# Designing a minibinder for a Pseudomonas DoxX family protein

The target is a DoxX family protein from Pseudomonas, or possibly one domain of it.

Target sequence: MFSSEMFNLAGRVLVTGYFLWATAFNLKAREEHQMHFASLGLPLAMLWHPLGLALQCSGAILLLIDRTAIWGGFMLIGFTLCADMLYHRFWSIDDPQERTNQKLCLYEHLALCGGMLGLMAPHF

The binder is a helical miniprotein of 75 residues.

Starting sequence: SEMLIKLYVLLGTFEFMRDYNKESLAKLRKKKAENPDEDDEVLNRNIADSEYLISVLEKLIPKVEKAIEIEIAHQ

Structure prediction before any mutation:
């Protein structure tokens, strides 16, 4: 009925679907993201948002391909952790409700990264 | 092959970043043209950064395309 290969593929499809949706969402909000990168004082502010989108989209596609799933997974984990450092800096937030919301988001992203490691494991 | 997949992903990445920055540059130049007497340091820097990134990407794209051609020939 259901094999381990079917469960692995189904998980990768769900993760890919999430990240492709997130890519589209983040592309639609490109002006807000460009303002945010500029506020961080990073050099070449016009570089980072399109690079992040490309990494997010490419990683999601590579995760679906058996022979590149490992690279897709690491790209998405790297993207997620970098994005958390830029967008979910709960330690800098004074409002207790907003701080808690951002901390929960970061924990959910760590759990997602754990899930991606699990999905990658059979492809080593 | 695995190398071809990586090269096509790299090419798509560079083309997307180039096109993204071309679109951004057009919007930034329009904004500057609509406000010619304003000295907006951030706007000017973003224009310069976009111009620079486009120029670099337009140099890199043919190199990746050549690498793909070489890899196909060696399959």
């Amino acid at each position: 009925m259901f094999s381990s290969e079917m469960f692995n593929l189904a998980g990768r499809v769900l993760v890919t679907g999430y990240f492709l949706w997130a890519t589209a969402f983040n592309l639609k909000a490109r002006e807000e993201h460009q303002m945010h990168f500029a506020s961080l004082g990073l050099p070449l502010a016009m570089l980072w948002h399109p690079l992040g989108l490309a990494l997010q989209c490419s990683g999601a596609i590579l995760l679906l391909i058996d022979r590149t799933a490992i690279w897709g997974g690491f790209m998405l984990i790297g993207f997620t952790l970098c994005a958390d450092m830029l967008y979910h800096r709960f330690w800098s937030i004074d409002d207790p409700q907003e701080r808690t919301n951002q901390k929960l988001c970061l924990y959910e992203h760590l759990a997602l990264c754990g899930g991606m490691l699990g999905l990658m494991a059979p492809h080593f | 092959s695995e190398m071809l997949i990586k090269l096509y992903v790299l090419l798509g990445t560079f083309e997307f970043m180039r096109d993204y920055n071309k679109e951004s540059l057009a919007k930034l130049r329009k904004k500057k043209a609509e406000n010619p007497d304003e000295d907006d340091e951030v706007l000017n820097r973003n224009i310069a950064d976009s111009e620079y990134l486009i120029s670099v990407l337009e140099k890199l794209i043919p190199k990746v395309e050549k690498a793909i051609e070489i890899e196909i020939a060696h399959q």

The target site is mostly helical. It includes a hydrophobic stretch (M46, L47, P50, L51, L53 and A54), a polar group (R30, E31, Q34 and H49), and a patch around L62, R67 and W71. The binder's helix 1 runs along these, while helix 2 meets target L44, M46 and L47.

Every structure and outcome here is computed, and no binding has been measured. Each round mutates the best design so far, the incumbent, and only a variant that beats it is carried forward.

## Round 1: E2D

Problem: What happens when E2D shortens an acidic side chain early in helix 1?

Solution: Predicted affinity is about the same, so the starting design stays. Binder E2 only grazes target R67 and W71, whereas aspartate forms a salt bridge with R67, to no evident advantage.

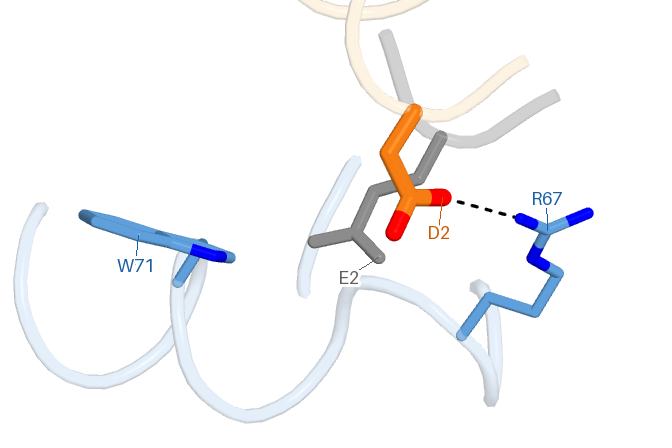
E2D beside target R67 and W71, with the old side chain gray, the new one orange and target residues blue. The close-ups each come from a single predicted structure, whose polar contacts are dashed; a bond that most other predictions lack is treated as absent in the text.

## Round 2: Y20N+D49S

Problem: How does Y20N+D49S, a smaller polar residue on each helix, fare?

Solution: It is predicted to bind far worse. Binder Y20 normally rests against target L27, R30, Q34, H49 and P50, with hydrogen bonds to Q34 and H49, while binder D49 touches target L44 and M46. The variant cannot be placed reliably. Losing the ring is a plausible cause, but the mutations are not separated.

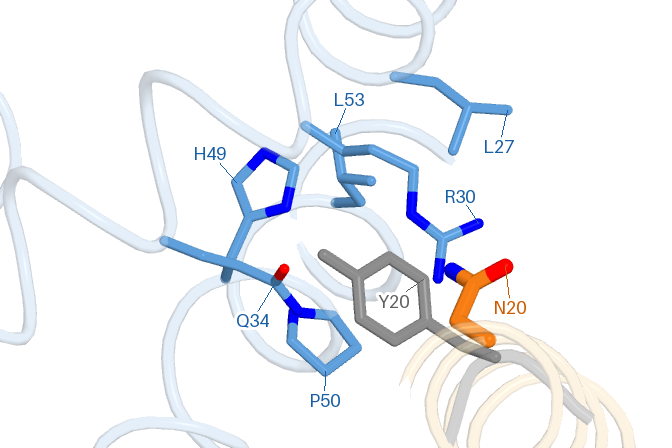
Y20N, overlaid on the incumbent's pose, among target L27, R30, Q34, H49 and P50.

## Round 3: D49W

Problem: What does D49W, a large aromatic on helix 2, do?

Solution: The modelled interface deteriorates sharply. Aspartate fits against target L44 and M46, but with tryptophan no dependable binding arrangement emerges. This spot may lack room for so much bulk.

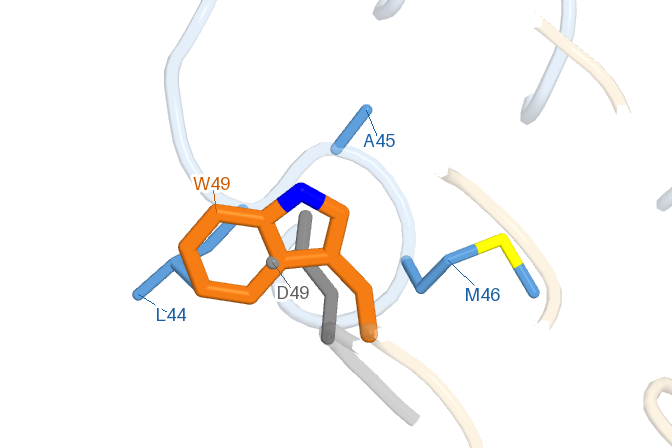
D49W next to target L44, A45 and M46.

## Round 4: K6M

Problem: Does removing a charge from helix 1 with K6M matter?

Solution: Predicted affinity is higher, and K6M joins the incumbent. Lysine lies against target W71, and methionine keeps that contact while adding target L62. A flexible, uncharged chain probably suits these hydrophobic neighbours better.

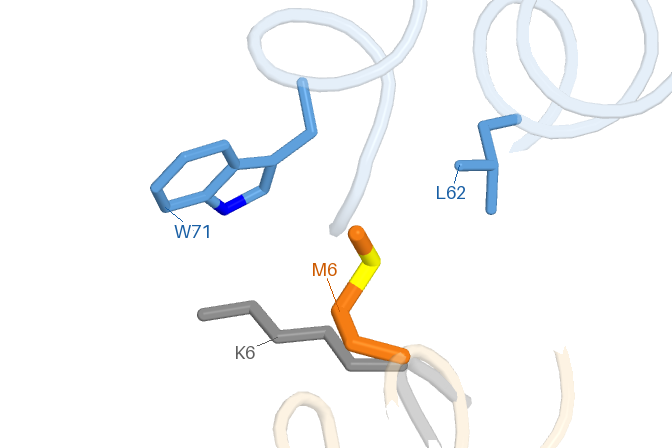
K6M with target L62 and W71.

## Round 5: S1K+F16Y

Problem: What follows from S1K+F16Y, which adds a lysine at the N-terminus and a hydroxyl on helix 1?

Solution: The pair is expected to hurt greatly. Binder S1 hardly meets target R67, whereas K1 brings a like charge close to it. Binder Y16, like phenylalanine, contacts target P50 and L53, but binder K27 loses its salt bridge to target E31. Repulsion, a hydroxyl in greasy surroundings, or both could be responsible.

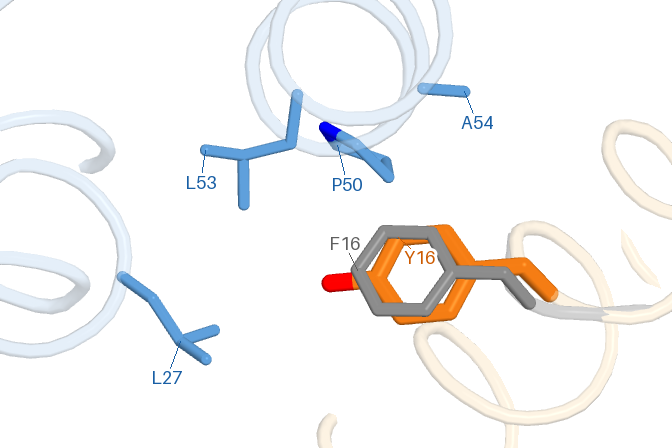
F16Y among target L27, P50, L53 and A54.

## Round 6: E2K

Problem: How does the charge reversal E2K play out?

Solution: The variant is inferior by the score. In this incumbent, glutamate hydrogen-bonds to target W71. Lysine gives up that bond and lies against target R67 and W71, where its positive charge is probably unwelcome beside the arginine.

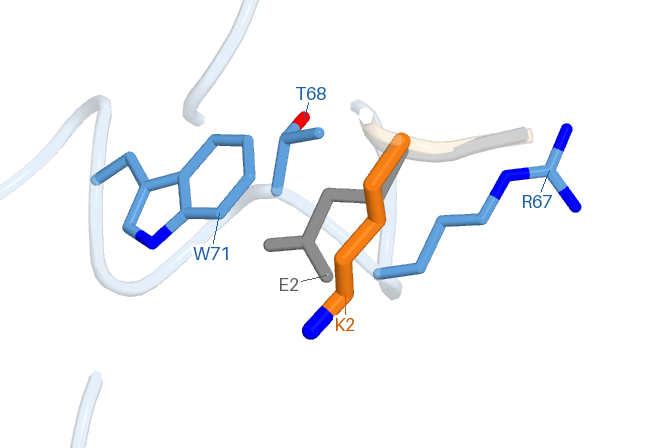
E2K near target R67, T68 and W71.

## Round 7: L53P

Problem: What is the effect of L53P in helix 2?

Solution: Predicted affinity is lower. Leucine covers target M46 and L47, but proline reaches only L47, and binder N46 and D49 also lose their hold on this patch. Proline cannot donate a backbone hydrogen bond, so it may distort the helix.

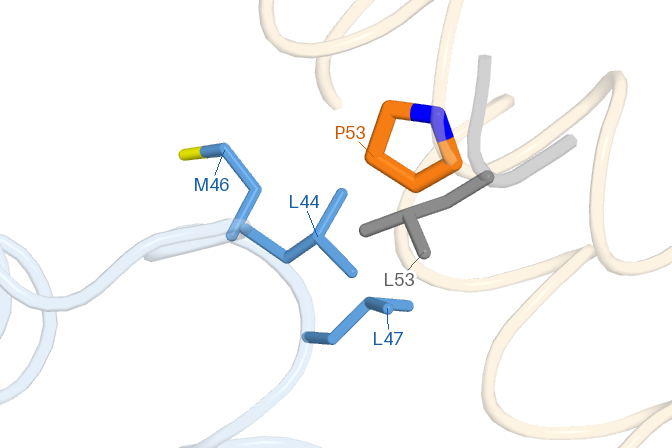
L53P facing target L44, M46 and L47.

## Round 8: Y20F

Problem: What happens when Y20F removes a single hydroxyl from helix 1?

Solution: The design is predicted to bind worse. The ring keeps its packing and even adds target L53, but the hydrogen bonds to target Q34 and H49 vanish. Those bonds appear to be worth more than the extra packing.

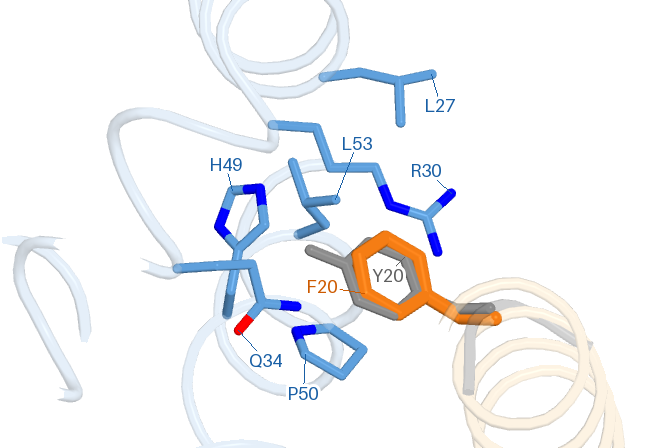
Y20F surrounded by target R30, Q34, H49, P50 and L53.

## Round 9: F16T+L53Y

Problem: F16T+L53Y takes a ring from helix 1 and adds one to helix 2, so where does the balance fall?

Solution: The variant is far inferior by the score, and its position on the target is uncertain. In the incumbent, binder F16 sits on target P50 and L53, and binder L53 on target M46 and L47. Either change could upset this hydrophobic packing.

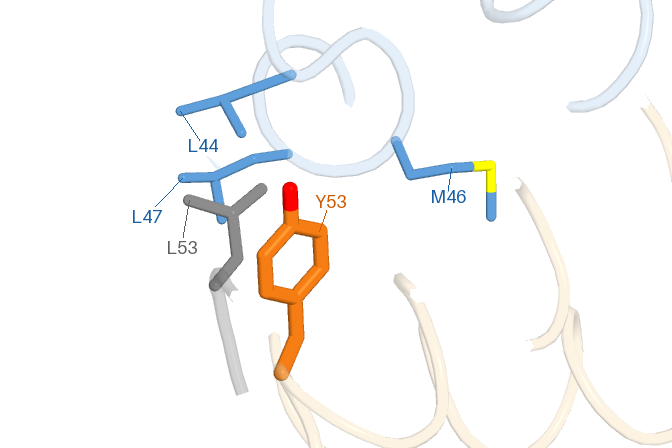
L53Y alongside target L44, M46 and L47.

## Round 10: V42I

Problem: Does the extra carbon of V42I on helix 2 make a difference?

Solution: Predicted binding is essentially unchanged, so valine stays. It only brushes target A38, and isoleucine makes no consistent contact, which suggests a position outside the working interface.

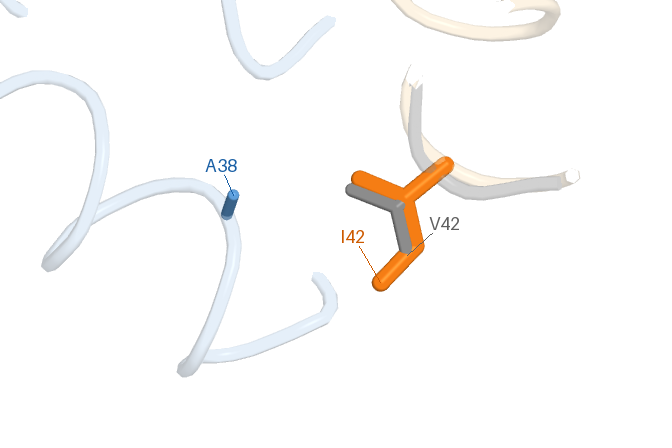
V42I with target A38.

## Round 11: N21L

Problem: What comes of N21L, an amide swapped for a hydrocarbon on helix 1?

Solution: The modelled interface improves, making this the new incumbent. Asparagine hydrogen-bonds to the backbone of target M46, whereas leucine packs against that residue. The hydrophobic contact seems to outweigh both that bond and two others lost from binder Y20 and S24 to target R30.

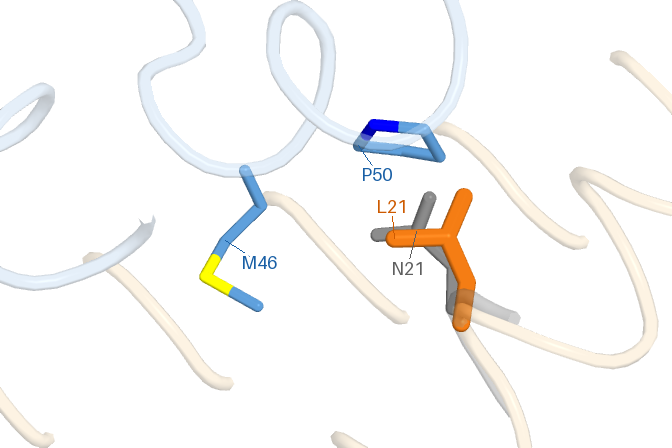
N21L beside target M46 and P50.

## Round 12: E2V

Problem: How does the design respond to a small nonpolar residue through E2V?

Solution: It is about level by the score, and E2 is retained. Valine rests on target R67, which glutamate only skims, and the two hydrogen bonds to target R30 return without a net benefit. Binder position 2 apparently needs no negative charge.

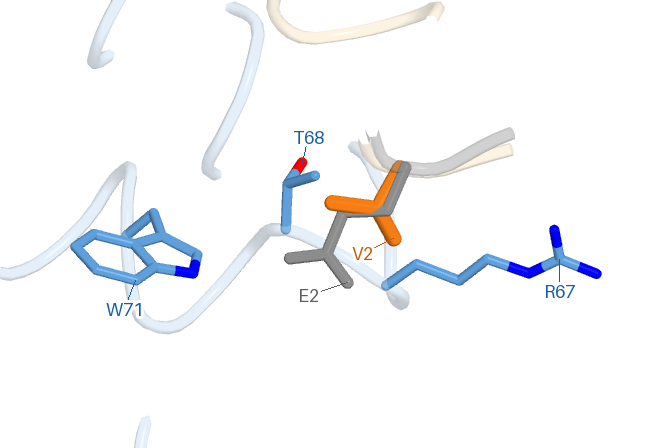
E2V close to target R67, T68 and W71.

## Round 13: S24D

Problem: What does S24D, a new acid on helix 1, bring?

Solution: Predicted affinity hardly moves, so S24 stays. Serine lightly touches target M46, while aspartate packs against it, pairs with target R30 and hydrogen-bonds to target Q34. However, binder F16 loses target A54 and binder Y20 loses target L27, which may cancel the gains.

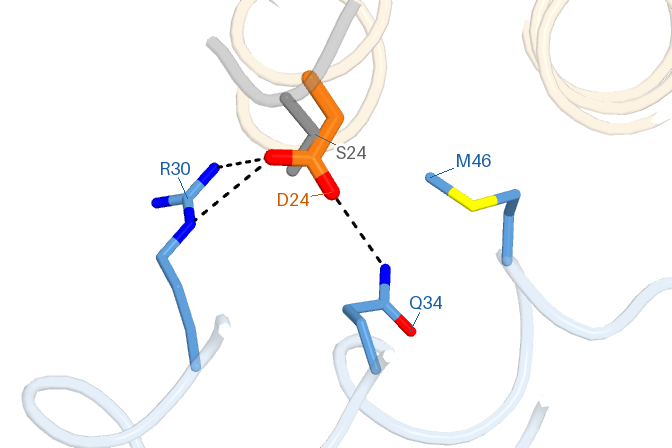
S24D with target R30, Q34 and M46.

## Round 14: T13A+S50T

Problem: How does T13A+S50T, trimming helix 1 and adding a methyl to helix 2, turn out?

Solution: The pair is expected to help, and both mutations enter the incumbent. Binder T13 presses on target A54, whereas alanine scarcely reaches it. Binder position 50 stays at the fringe of target M46.

Elsewhere, binder I5, V9 and M17 gain contacts with target I65, S58 and A54 respectively, though binder L53 loses target M46. The smaller residue may let helix 1 settle closer, but neither mutation can be credited alone.

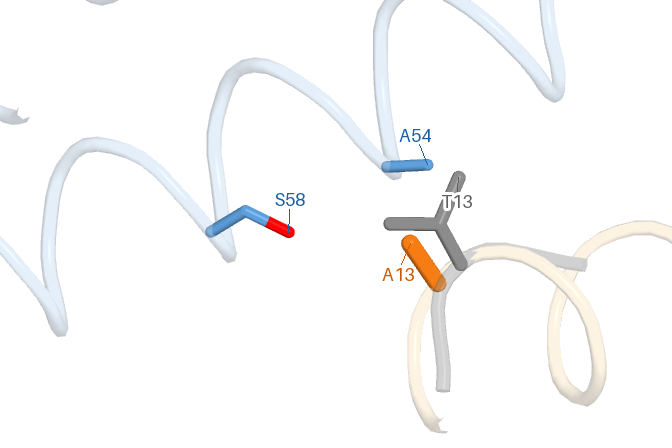
T13A opposite target A54 and S58.

## Round 15: L53Y

Problem: What does L53Y do on its own?

Solution: The variant is predicted to bind worse. Leucine now contacts only target L47, and tyrosine adds target L44 and M46. Yet binder L21 and D49 lose their packing on that patch, and binder Y20 loses its bond to target Q34. The larger ring probably displaces useful neighbours.

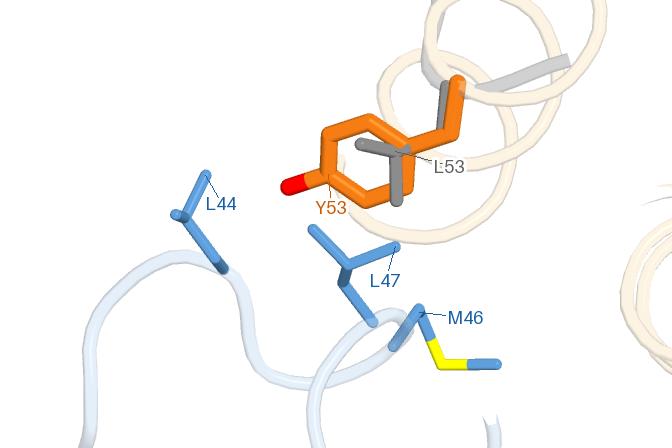
L53Y against target L44, M46 and L47.

## Round 16: Y20F

Problem: How does Y20F behave in the current incumbent?

Solution: Predicted affinity is again lower. The ring stays in place without the hydrogen bonds to target Q34 and H49, and binder F16 slips from target L27 and P50. The same outcome in two backgrounds strengthens the case for the hydroxyl.

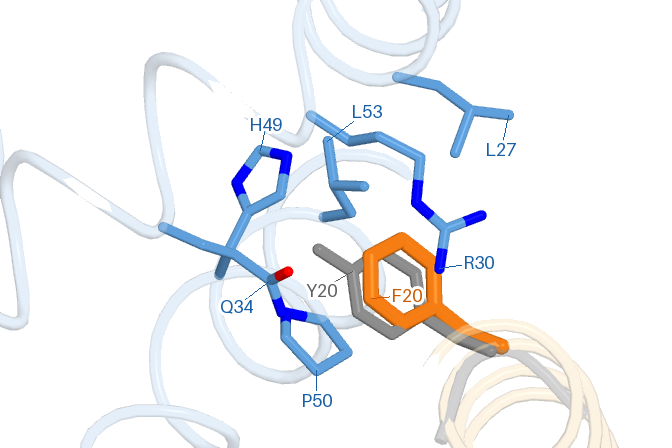
Y20F amid target L27, R30, Q34, H49 and P50.

## Round 17: Y20K+L28E

Problem: What happens when Y20K+L28E places two charges on helix 1?

Solution: The change is expected to hurt severely, and no trustworthy pose emerges. Binder L28 has only a glancing contact with target M46, so losing Y20 is the likelier cause, though it is not isolated. Lysine lacks the ring and would bring positive charge near target R30.

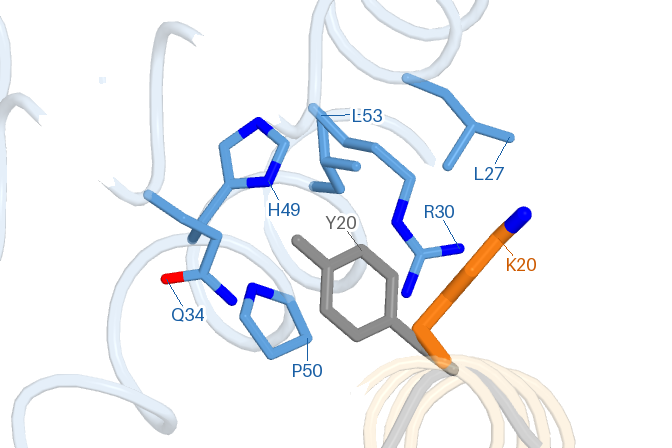
Y20K, superimposed on the incumbent's pose, with target L27, R30, Q34, H49 and P50.

## Round 18: I5Y+F16Q

Problem: What is the result of I5Y+F16Q, an aromatic and an amide on helix 1?

Solution: Predicted affinity is far lower, so the incumbent stands. Binder I5 normally meets target I65 and T68, and binder F16 covers target L27, P50, L53 and A54. The variant has no well-defined placement. Glutamine is probably a poor match for that nonpolar surface, although tyrosine's bulk may contribute.

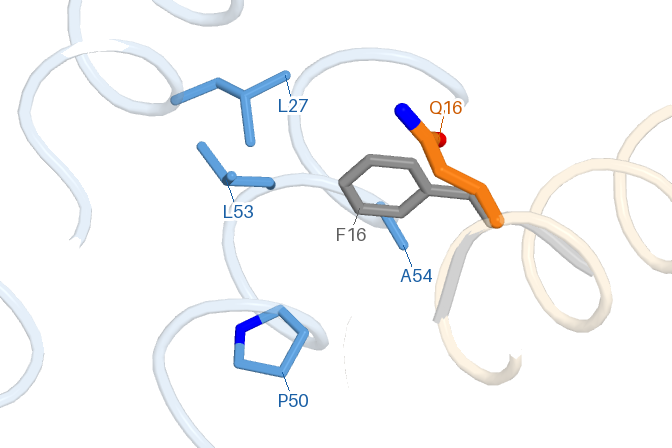
F16Q, laid onto the incumbent's pose, by target L27, P50, L53 and A54.

## The final design: K6M+T13A+N21L+S50T

The best design comes from round 14. It is predicted to bind far better than the start, with a confidently modelled interface.

Final sequence: SEMLIMLYVLLGAFEFMRDYLKESLAKLRKKKAENPDEDDEVLNRNIADTEYLISVLEKLIPKVEKAIEIEIAHQ

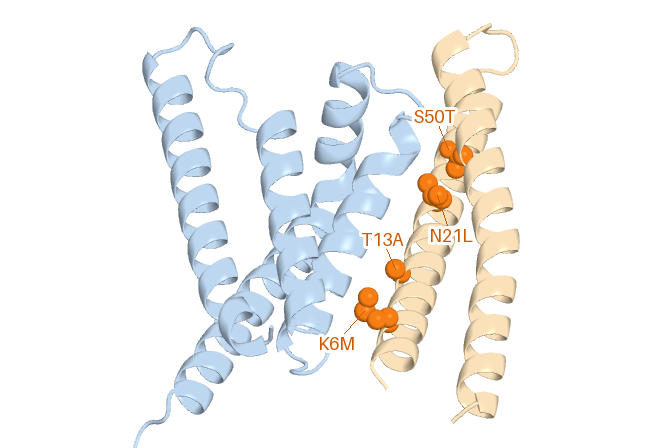
The final complex, with the target pale blue, the binder pale orange and the side chains changed from the start as orange spheres.

## What this target wants

The predictions favor a hydrophobic face along the binder's helix 1. Binder I5, M6 and V9 cover the target's L62, I65 and W71 end, binder F16 and M17 sit around target P50 and A54, and binder L21 meets target M46. Alanine at 13 is favored together with threonine at 50. Tyrosine is preferred at 20, where it both packs and hydrogen-bonds to target Q34 and H49. Nearby, binder E23 and K27 form salt bridges with target R30 and E31.

The predictions disfavor tryptophan at binder position 49, proline or tyrosine at 53, and lysine near target R67. Every variant replacing binder F16 fares far worse, though each carries a second mutation. Extra salt bridges from positions 2 and 24 bring no predicted gain, so a new contact is best judged alongside what happens to the rest of the interface.